The starting design was a nanobody (VHH) modelled against a HEPN domain-containing protein from Pseudomonas, with its three CDR loops resting on a helical face and on both ends of the target chain. All structures and binding effects described here came from computation rather than measurement. Residues were numbered sequentially along each chain, not by an antibody scheme.

Target sequence: MLLRTRSAIDECELHLNDSGAWNTEVESYLTQYILVILCADVQQTVYKLLDARISDSKSKDLGLKSFAYSMGVRCLRSFVKSELSKFLALFGDDVRESFNARLDDRVVTTYNNAVSKRHDVAHNSGVTTTFRELSDIYLSAVTILQAMDASLNRVGAGE

Starting binder sequence: QVQLVESGGGLVQAGGSLRLSCTASGRYFEALNMAWFRQAPGKERDRVSAISAAGKDTWYHDSVKGRFTISRDNAKNTVYLQMNSLKPEDTAVYYCAASFELSARRESDYDYWGQGTQVTVSS

Predicted structure:
Amino acid sequence: MLLRTRSAIDECELHLNDSGAWNTEVESYLTQYILVILCADVQQTVYKLLDARISDSKSKDLGLKSFAYSMGVRCLRSFVKSELSKFLALFGDDVRESFNARLDDRVVTTYNNAVSKRHDVAHNSGVTTTFRELSDIYLSAVTILQAMDASLNRVGAGE
Amino acid sequence: QVQLVESGGGLVQAGGSLRLSCTASGRYFEALNMAWFRQAPGKERDRVSAISAAGKDTWYHDSVKGRFTISRDNAKNTVYLQMNSLKPEDTAVYYCAASFELSARRESDYDYWGQGTQVTVSS
Repeated sequence: MLLRTRSAIDECELHLNDSGAWNTEVESYLTQYILVILCADVQQTVYKLLDARISDSKSKDLGLKSFAYSMGVRCLRSFVKSELSKFLALFGDDVRESFNARLDDRVVTTYNNAVSKRHDVAHNSGVTTTFRELSDIYLSAVTILQAMDASLNRVGAGE
Repeated sequence: QVQLVESGGGLVQAGGSLRLSCTASGRYFEALNMAWFRQAPGKERDRVSAISAAGKDTWYHDSVKGRFTISRDNAKNTVYLQMNSLKPEDTAVYYCAASFELSARRESDYDYWGQGTQVTVSS
């Protein structure tokens, strides 16, 4: 889950160590790049979870499945936790409640701050996220997406 | 990237108990969904139990339900399998496995494996 993000963190950390570029503009640029990768990686994972859920339907109506997938993708304009929660409510209130119950406020805050940092770059504001925070950001994003997977499939570790 | 080491296997009489441990090295243990598999001689490797990364969701094969308990301690990067009321048919090599995917079910879904620990239950 989020393999591109995890690999980018590990590779860039090795580079920062080898080059001595910690606490430089290079660290800041690599951190911003990884946040862009994270946002793309989250989006693609959410689309995979949606596709898997639709594919698990016993319906044989391929047109309806294709429509449901296309509409789901169009509904997802933002990937902050509240928008994921609203989206999951389309599957039922019990799905949304299961998703929310699996998450704590610290995880949600860490995740939401990370997915919003792209605007800081676009507005030429200083990026406040440090490279050393990216592991916690990665873990928080995985927690959100695993909670989404569990709520959609009503399975934990095994079903 | 992730290395898994099992311990706690051994020889025990039927009705006895063992506790298996699996310690993970490397980063991101808190994001790993963990499972125990076992393989008896001449048989395929089967999933025995699993626990989600958060530790809130557990699964047990019907043959061990009520006798085995999976747990994890994220501070120690360790997952446990408490095995009670052991039977001769529980004799197998037990393997720890890990995946970042919550949907992992089959042997091929797990990317990281331990070397295994032998459990032998005598009559």

In the binder's CDR1, R27 formed salt bridges with target D10 and E13, while Y28 lay against target R6, Y138 and L139 and hydrogen-bonded to D10. In CDR2, D57 paired with target R102, and W59 leaned on the target's C-terminal tail. In CDR3, F100 and E101 met the target's N-terminal end, and L102 rested against target D149, A150 and G156. Each trial altered the best binder so far, called the working design.

Trial 1 combined A31D, W59L and Y112H, and the variant greatly underperformed the starting design in silico. Binder A31 had touched target V142, W59 had covered target G158 and E159, and Y112 had only grazed target R6. The variant could not be placed reliably on the target. A charge beside nonpolar V142 or a smaller side chain against the tail may have hurt, but the changes were not separated.

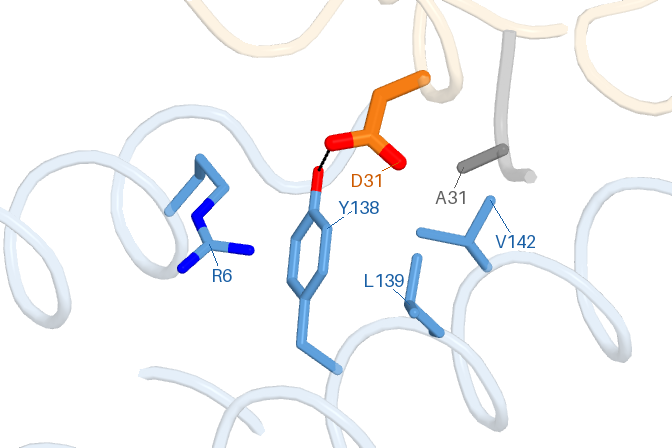
The A31D change is shown near target V142 and L139, with the old side chain gray, the new one orange and target residues blue. In every panel, a dashed line is a polar contact in that particular model; the text goes by what most predictions agree on, which may be fewer bonds.

Trial 2, Y28L with D57T, was far inferior by the score. Leucine lacked the ring and hydroxyl through which binder Y28 had engaged target R6, Y138 and D10, and neutral threonine could not reproduce the salt bridge to target R102. No dependable binding mode emerged, and either loss could have been responsible.

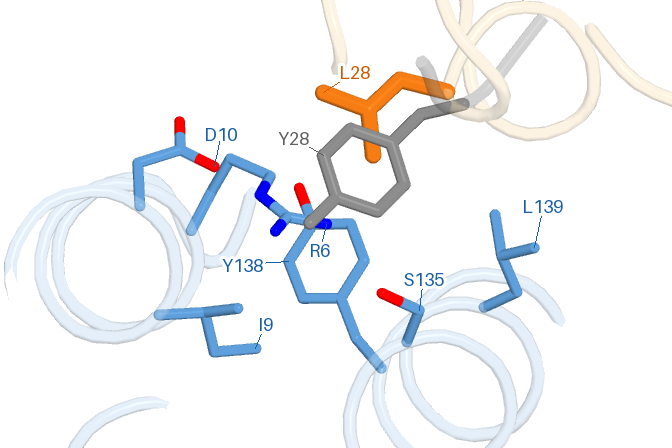
Binder Y28L is shown among target R6, D10, Y138 and L139.

Trial 3 introduced D57F, F100E and L102R, and underperformed by a wide margin in silico. It removed the acidic partner of target R102 and put charges in place of two hydrophobic CDR3 side chains, one that had lain on target M1 and R6 and one near target A150. The variant's position was too uncertain to assign new contacts.

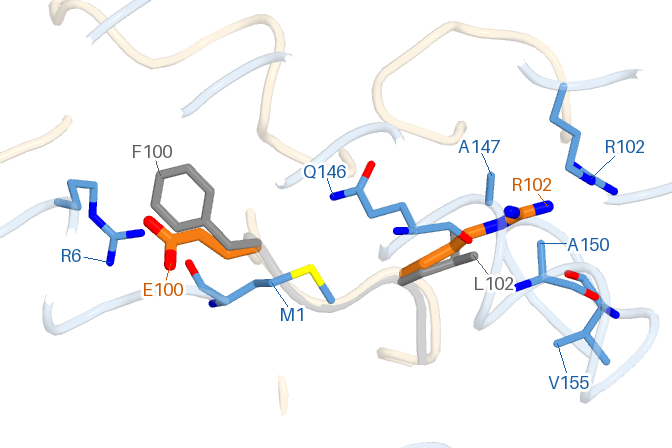
Binder L102R and F100E are laid onto the earlier design's pose, near target M1, R6, Q146 and A150.

In trial 4, R27S alone made the design far inferior by the score. The binder's long, positive arginine had reached both D10 and E13 on the target's first helix, and with serine no convincing pose was found. This charge pairing probably helped to fix the nanobody's orientation.

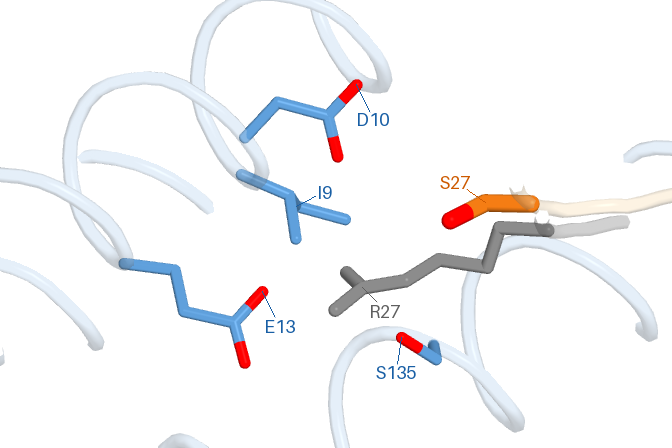
Binder R27S is shown facing target D10 and E13.

Trial 5 paired E30R with S52T, and the result outperformed the starting design in silico. Binder E30 had only brushed target L139, whereas R30 lay against it and formed a salt bridge with target D136. In CDR2, T52 made fuller contact with target A157 than serine had, while binder A50 lost its contact there. A positive charge plausibly suited this acidic area, although threonine's extra methyl group may also have contributed. Both changes entered the working design.

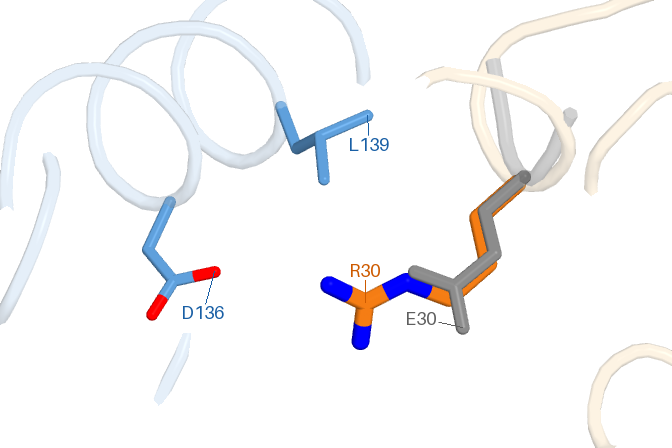
Binder E30R is shown beside target D136 and L139.

Trial 6 made the single change F100T, which was far inferior to the new working design by the score. Threonine kept the contact with target M1 and the backbone hydrogen bond to target Q146, but no longer lay against target R6. New hydrogen bonds, from T100 to the target M1 backbone and from binder Y112 to target R6, did not compensate. This suggested that a broad ring against the arginine was worth more than added polar contacts.

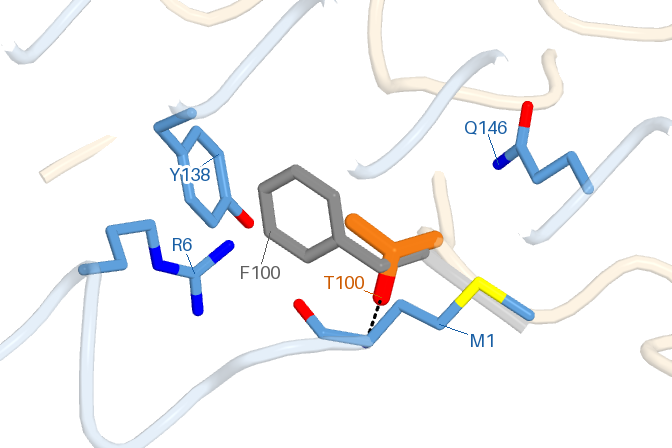
Binder F100T is shown with target M1, R6, Y138 and Q146.

Trial 7 applied R27S to the design now carrying R30 and T52, and it underperformed in silico. Binder R27 had bridged target D10 and E13 and hydrogen-bonded to target S135, whereas serine only skimmed S135 and L139. The penalty was milder than in trial 4, perhaps because the contacts added since then helped hold the pose.

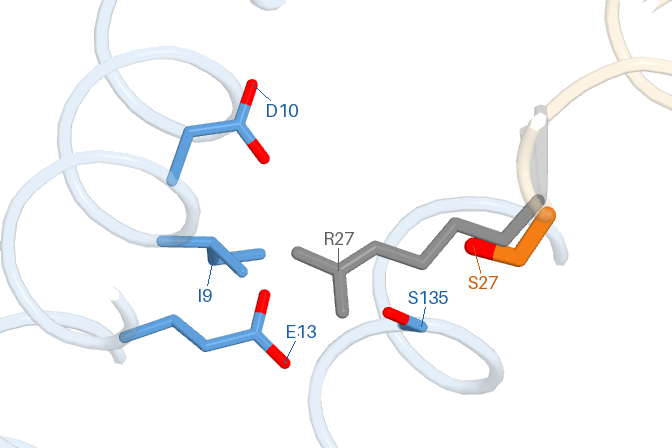
Binder R27S is shown near target D10, E13 and S135.

Trial 8 brought together Y28N, W59T and F100D, and heavily underperformed the working design in silico. Small polar residues replaced an aromatic in each CDR, removing the rings that had covered target Y138, R6, M1 and part of the tail. The complex could not be modelled with confidence, probably because so much packing surface disappeared at once.

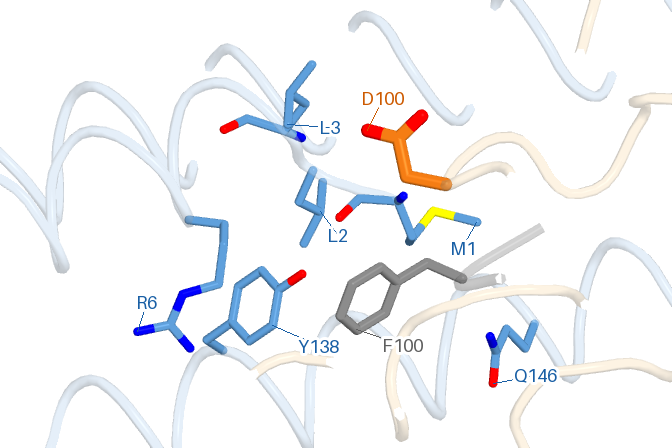
Binder F100D is shown near target M1, L3, R6 and Q146.

Trial 9, E101D, was inferior by the score. Binder E101 had rested on target M1 and hydrogen-bonded to its backbone, but D101 made no lasting contact with the target. Since the charge was unchanged, the likely cause was reach, aspartate being one methylene group shorter.

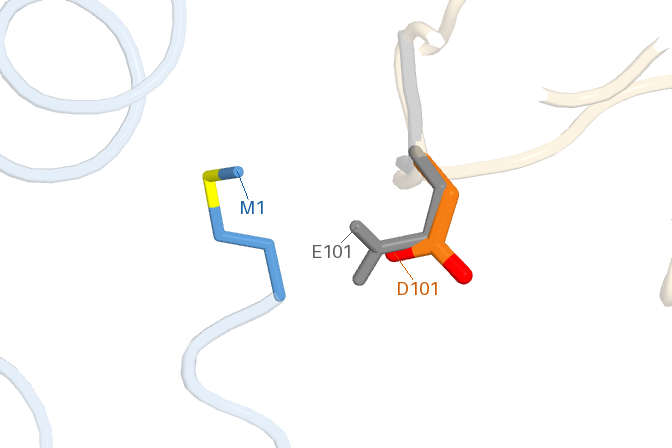
Binder E101D is shown next to target M1.

With Y28V and F100L, trial 10 gave a variant that was much inferior by the score. Both binder rings had touched target R6, and Y28 had also hydrogen-bonded to target D10. Their aliphatic replacements yielded no trustworthy pose, suggesting that hydrophobicity alone was insufficient at one or both positions.

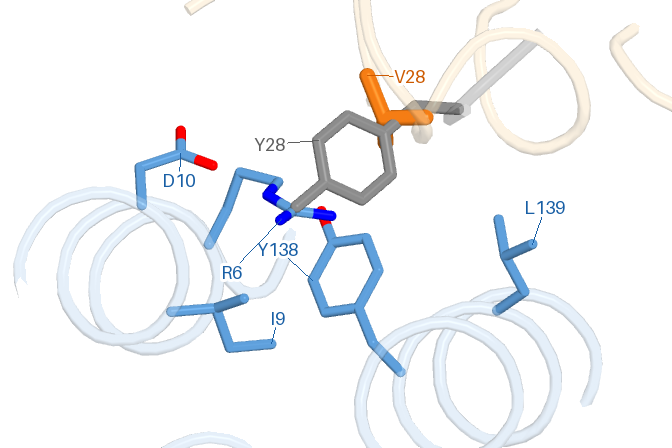
Binder Y28V is shown among target R6, I9, D10 and Y138.

Trial 11 tested Y28W, which outperformed the working design in silico. Tryptophan retained the contacts with target R6, D10 and Y138, still hydrogen-bonded to D10, and extended to target I9 and S135. The larger indole apparently filled the space between these helices better while keeping a hydrogen-bond donor. The surrounding contacts also shifted: binder A31 met target Y138, F100 left target M1, and the hydrogen bonds to target Q146 passed from binder A31 and F100 to N33 and A54. W28 was carried forward.

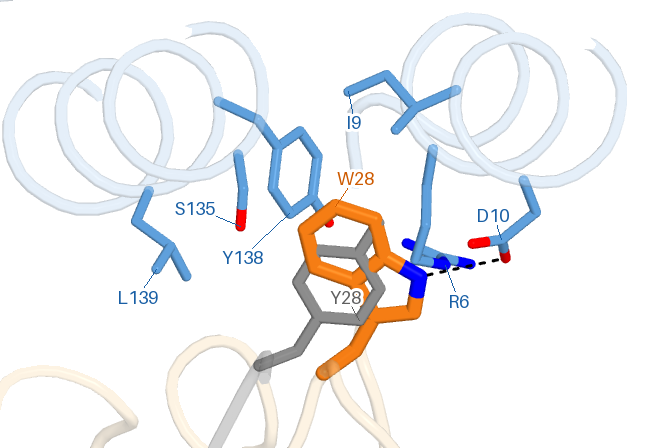
Binder Y28W is shown with target R6, I9, D10, S135 and Y138.

Trial 12 combined R30I and A54L, and was inferior by the score to the W28 working design. Binder R30, by now without its salt bridge and near the like-charged target R106, had touched target L139, as isoleucine also did. L54 exchanged a backbone hydrogen bond to target Q146 for packing against target R102, Q146 and A147. Although some contacts were gained elsewhere, binder D57 lost its salt bridge and N33 its hydrogen bond. The leucine may have crowded those polar pairs, but it was not tested alone.

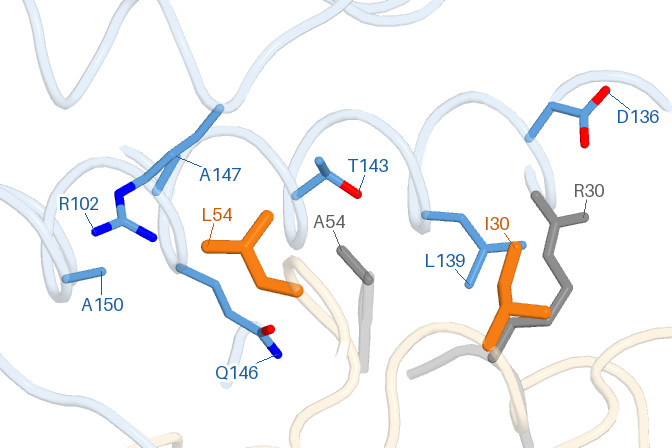
Binder A54L and R30I are shown with target R102, L139, Q146 and A147.

In trial 13, R27S, N33G and D57W together greatly underperformed in silico. Binder S27 scarcely reached target D10, G33 lost the hydrogen bond to target Q146, and W57 lay against target R102 without pairing with its charge. Losing salt bridges in both CDR1 and CDR2 probably outweighed a new hydrogen bond from binder K56 to the target R102 backbone.

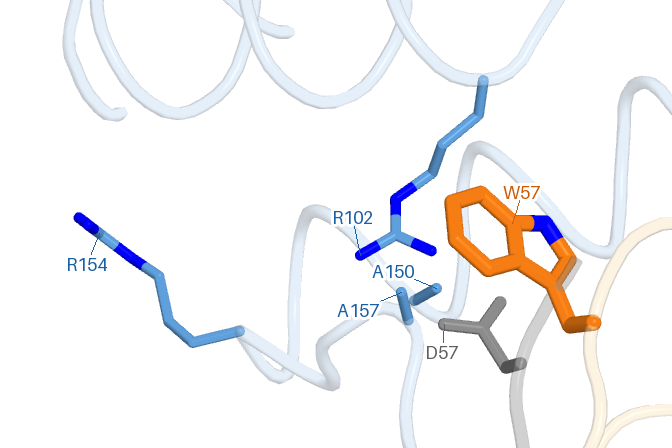
Binder D57W is shown near target R102, A150, R154 and A157.

Trial 14 made the changes W28F, R30F and F100T, and was far inferior by the score. No reliable placement was obtained. Phenylalanine at binder position 28 could not donate a hydrogen bond to target D10, and F100T had already been costly alone. The effect of a ring at position 30, beside target L139, could not be distinguished from these.

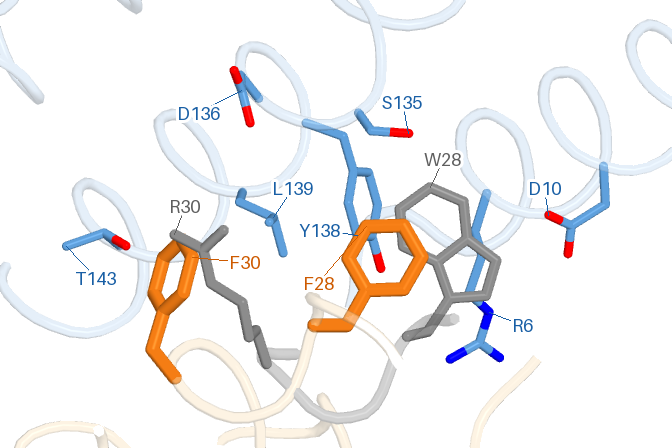
Binder W28F and R30F are shown with target R6, D10, D136, Y138 and L139.

Trial 15, A53G with D57H, underperformed the working design by a large margin in silico. Glycine gave up binder A53's marginal contact with target Q146. H57 hydrogen-bonded to target R102 and touched target G156, but the salt bridge was gone. A largely neutral histidine may have been a poor substitute for aspartate, and glycine may also have loosened CDR2.

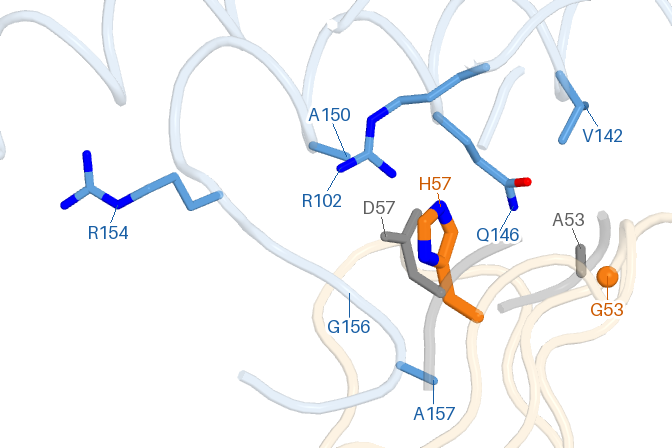
Binder D57H and A53G are shown near target R102, Q146 and G156.

Trial 16 introduced R30K, N33D and F100L, and the variant proved far inferior by the score. Binder K30 stayed on target L139, and D33 kept the hydrogen bond to target Q146. L100, however, left target R6 for L3 and a backbone hydrogen bond with M1, while binder E101 and A54 lost their hydrogen bonds to the target. The loss of packing on R6 echoed trial 6, though the other two changes may have shared the blame.

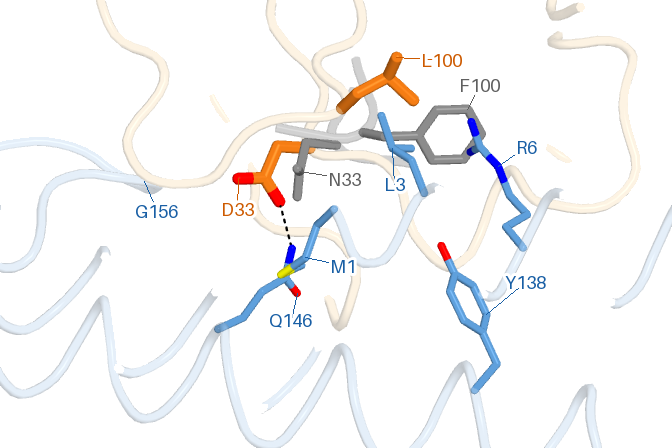
Binder F100L and N33D are shown with target M1, L3, R6 and Q146.

Trial 17 combined N33Q, A54T and K56F, and outperformed the working design in silico. Binder positions 33 and 54 gave up their hydrogen bonds to target Q146, but T54 settled against target T143. Where K56 had hardly touched target R102, F56 lay against both A101 and R102. In CDR3, E101 gained packing on target M1, L102 reached target L145, and the S103 backbone hydrogen-bonded to target D149. Exchanging a positive charge for a ring beside an arginine was a plausible benefit, but no change was isolated. All three were kept.

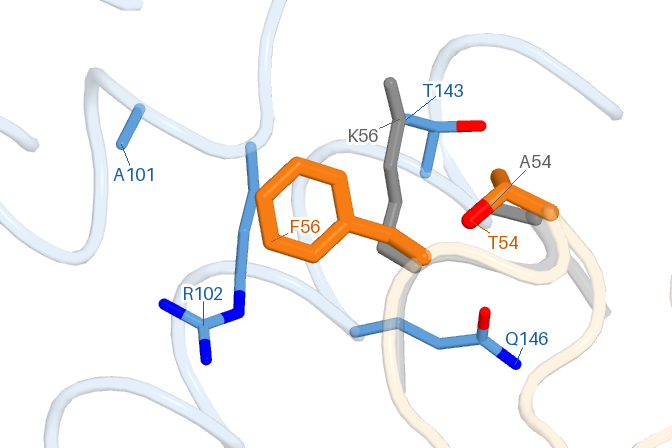
Binder A54T and K56F are shown with target A101, R102, T143 and Q146.

The design from trial 17 was the best overall. It carried Y28W, E30R, N33Q, S52T, A54T and K56F, was far superior to the starting design by the score, and had a confidently predicted interface.

Final binder sequence: QVQLVESGGGLVQAGGSLRLSCTASGRWFRALQMAWFRQAPGKERDRVSAITATGFDTWYHDSVKGRFTISRDNAKNTVYLQMNSLKPEDTAVYYCAASFELSARRESDYDYWGQGTQVTVSS

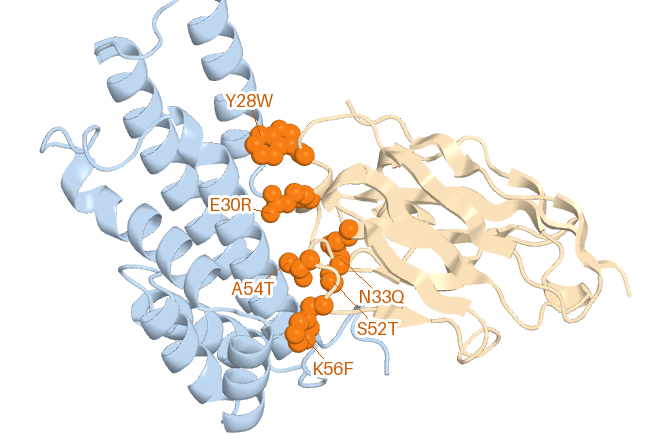
The whole final complex is shown with the target pale blue, the binder pale orange and the side chains that differ from the start as orange spheres.

Against this target, the predictions most clearly favored four binder side chains, each tested by a single change. Position 27 called for a long, positive arginine facing target D10 and E13. Position 28 did best with tryptophan, a large aromatic that spanned target R6, I9, S135 and Y138 and hydrogen-bonded to D10. Position 100 favored a phenylalanine ring against target R6, and position 101 a glutamate long enough to reach target M1.

With less certainty, because the evidence came from combined changes, the predictions favored an acidic D57 and an aromatic F56 around target R102, arginine at binder position 30 beside target L139, compact threonines at 52 and 54, and a hydrophobic L102 against target L49 and L145. They disfavored shrinking the aromatics at 28 and 100, shortening E101, and giving up the salt bridges at 27 and 57, even where new packing or hydrogen bonds appeared in their place.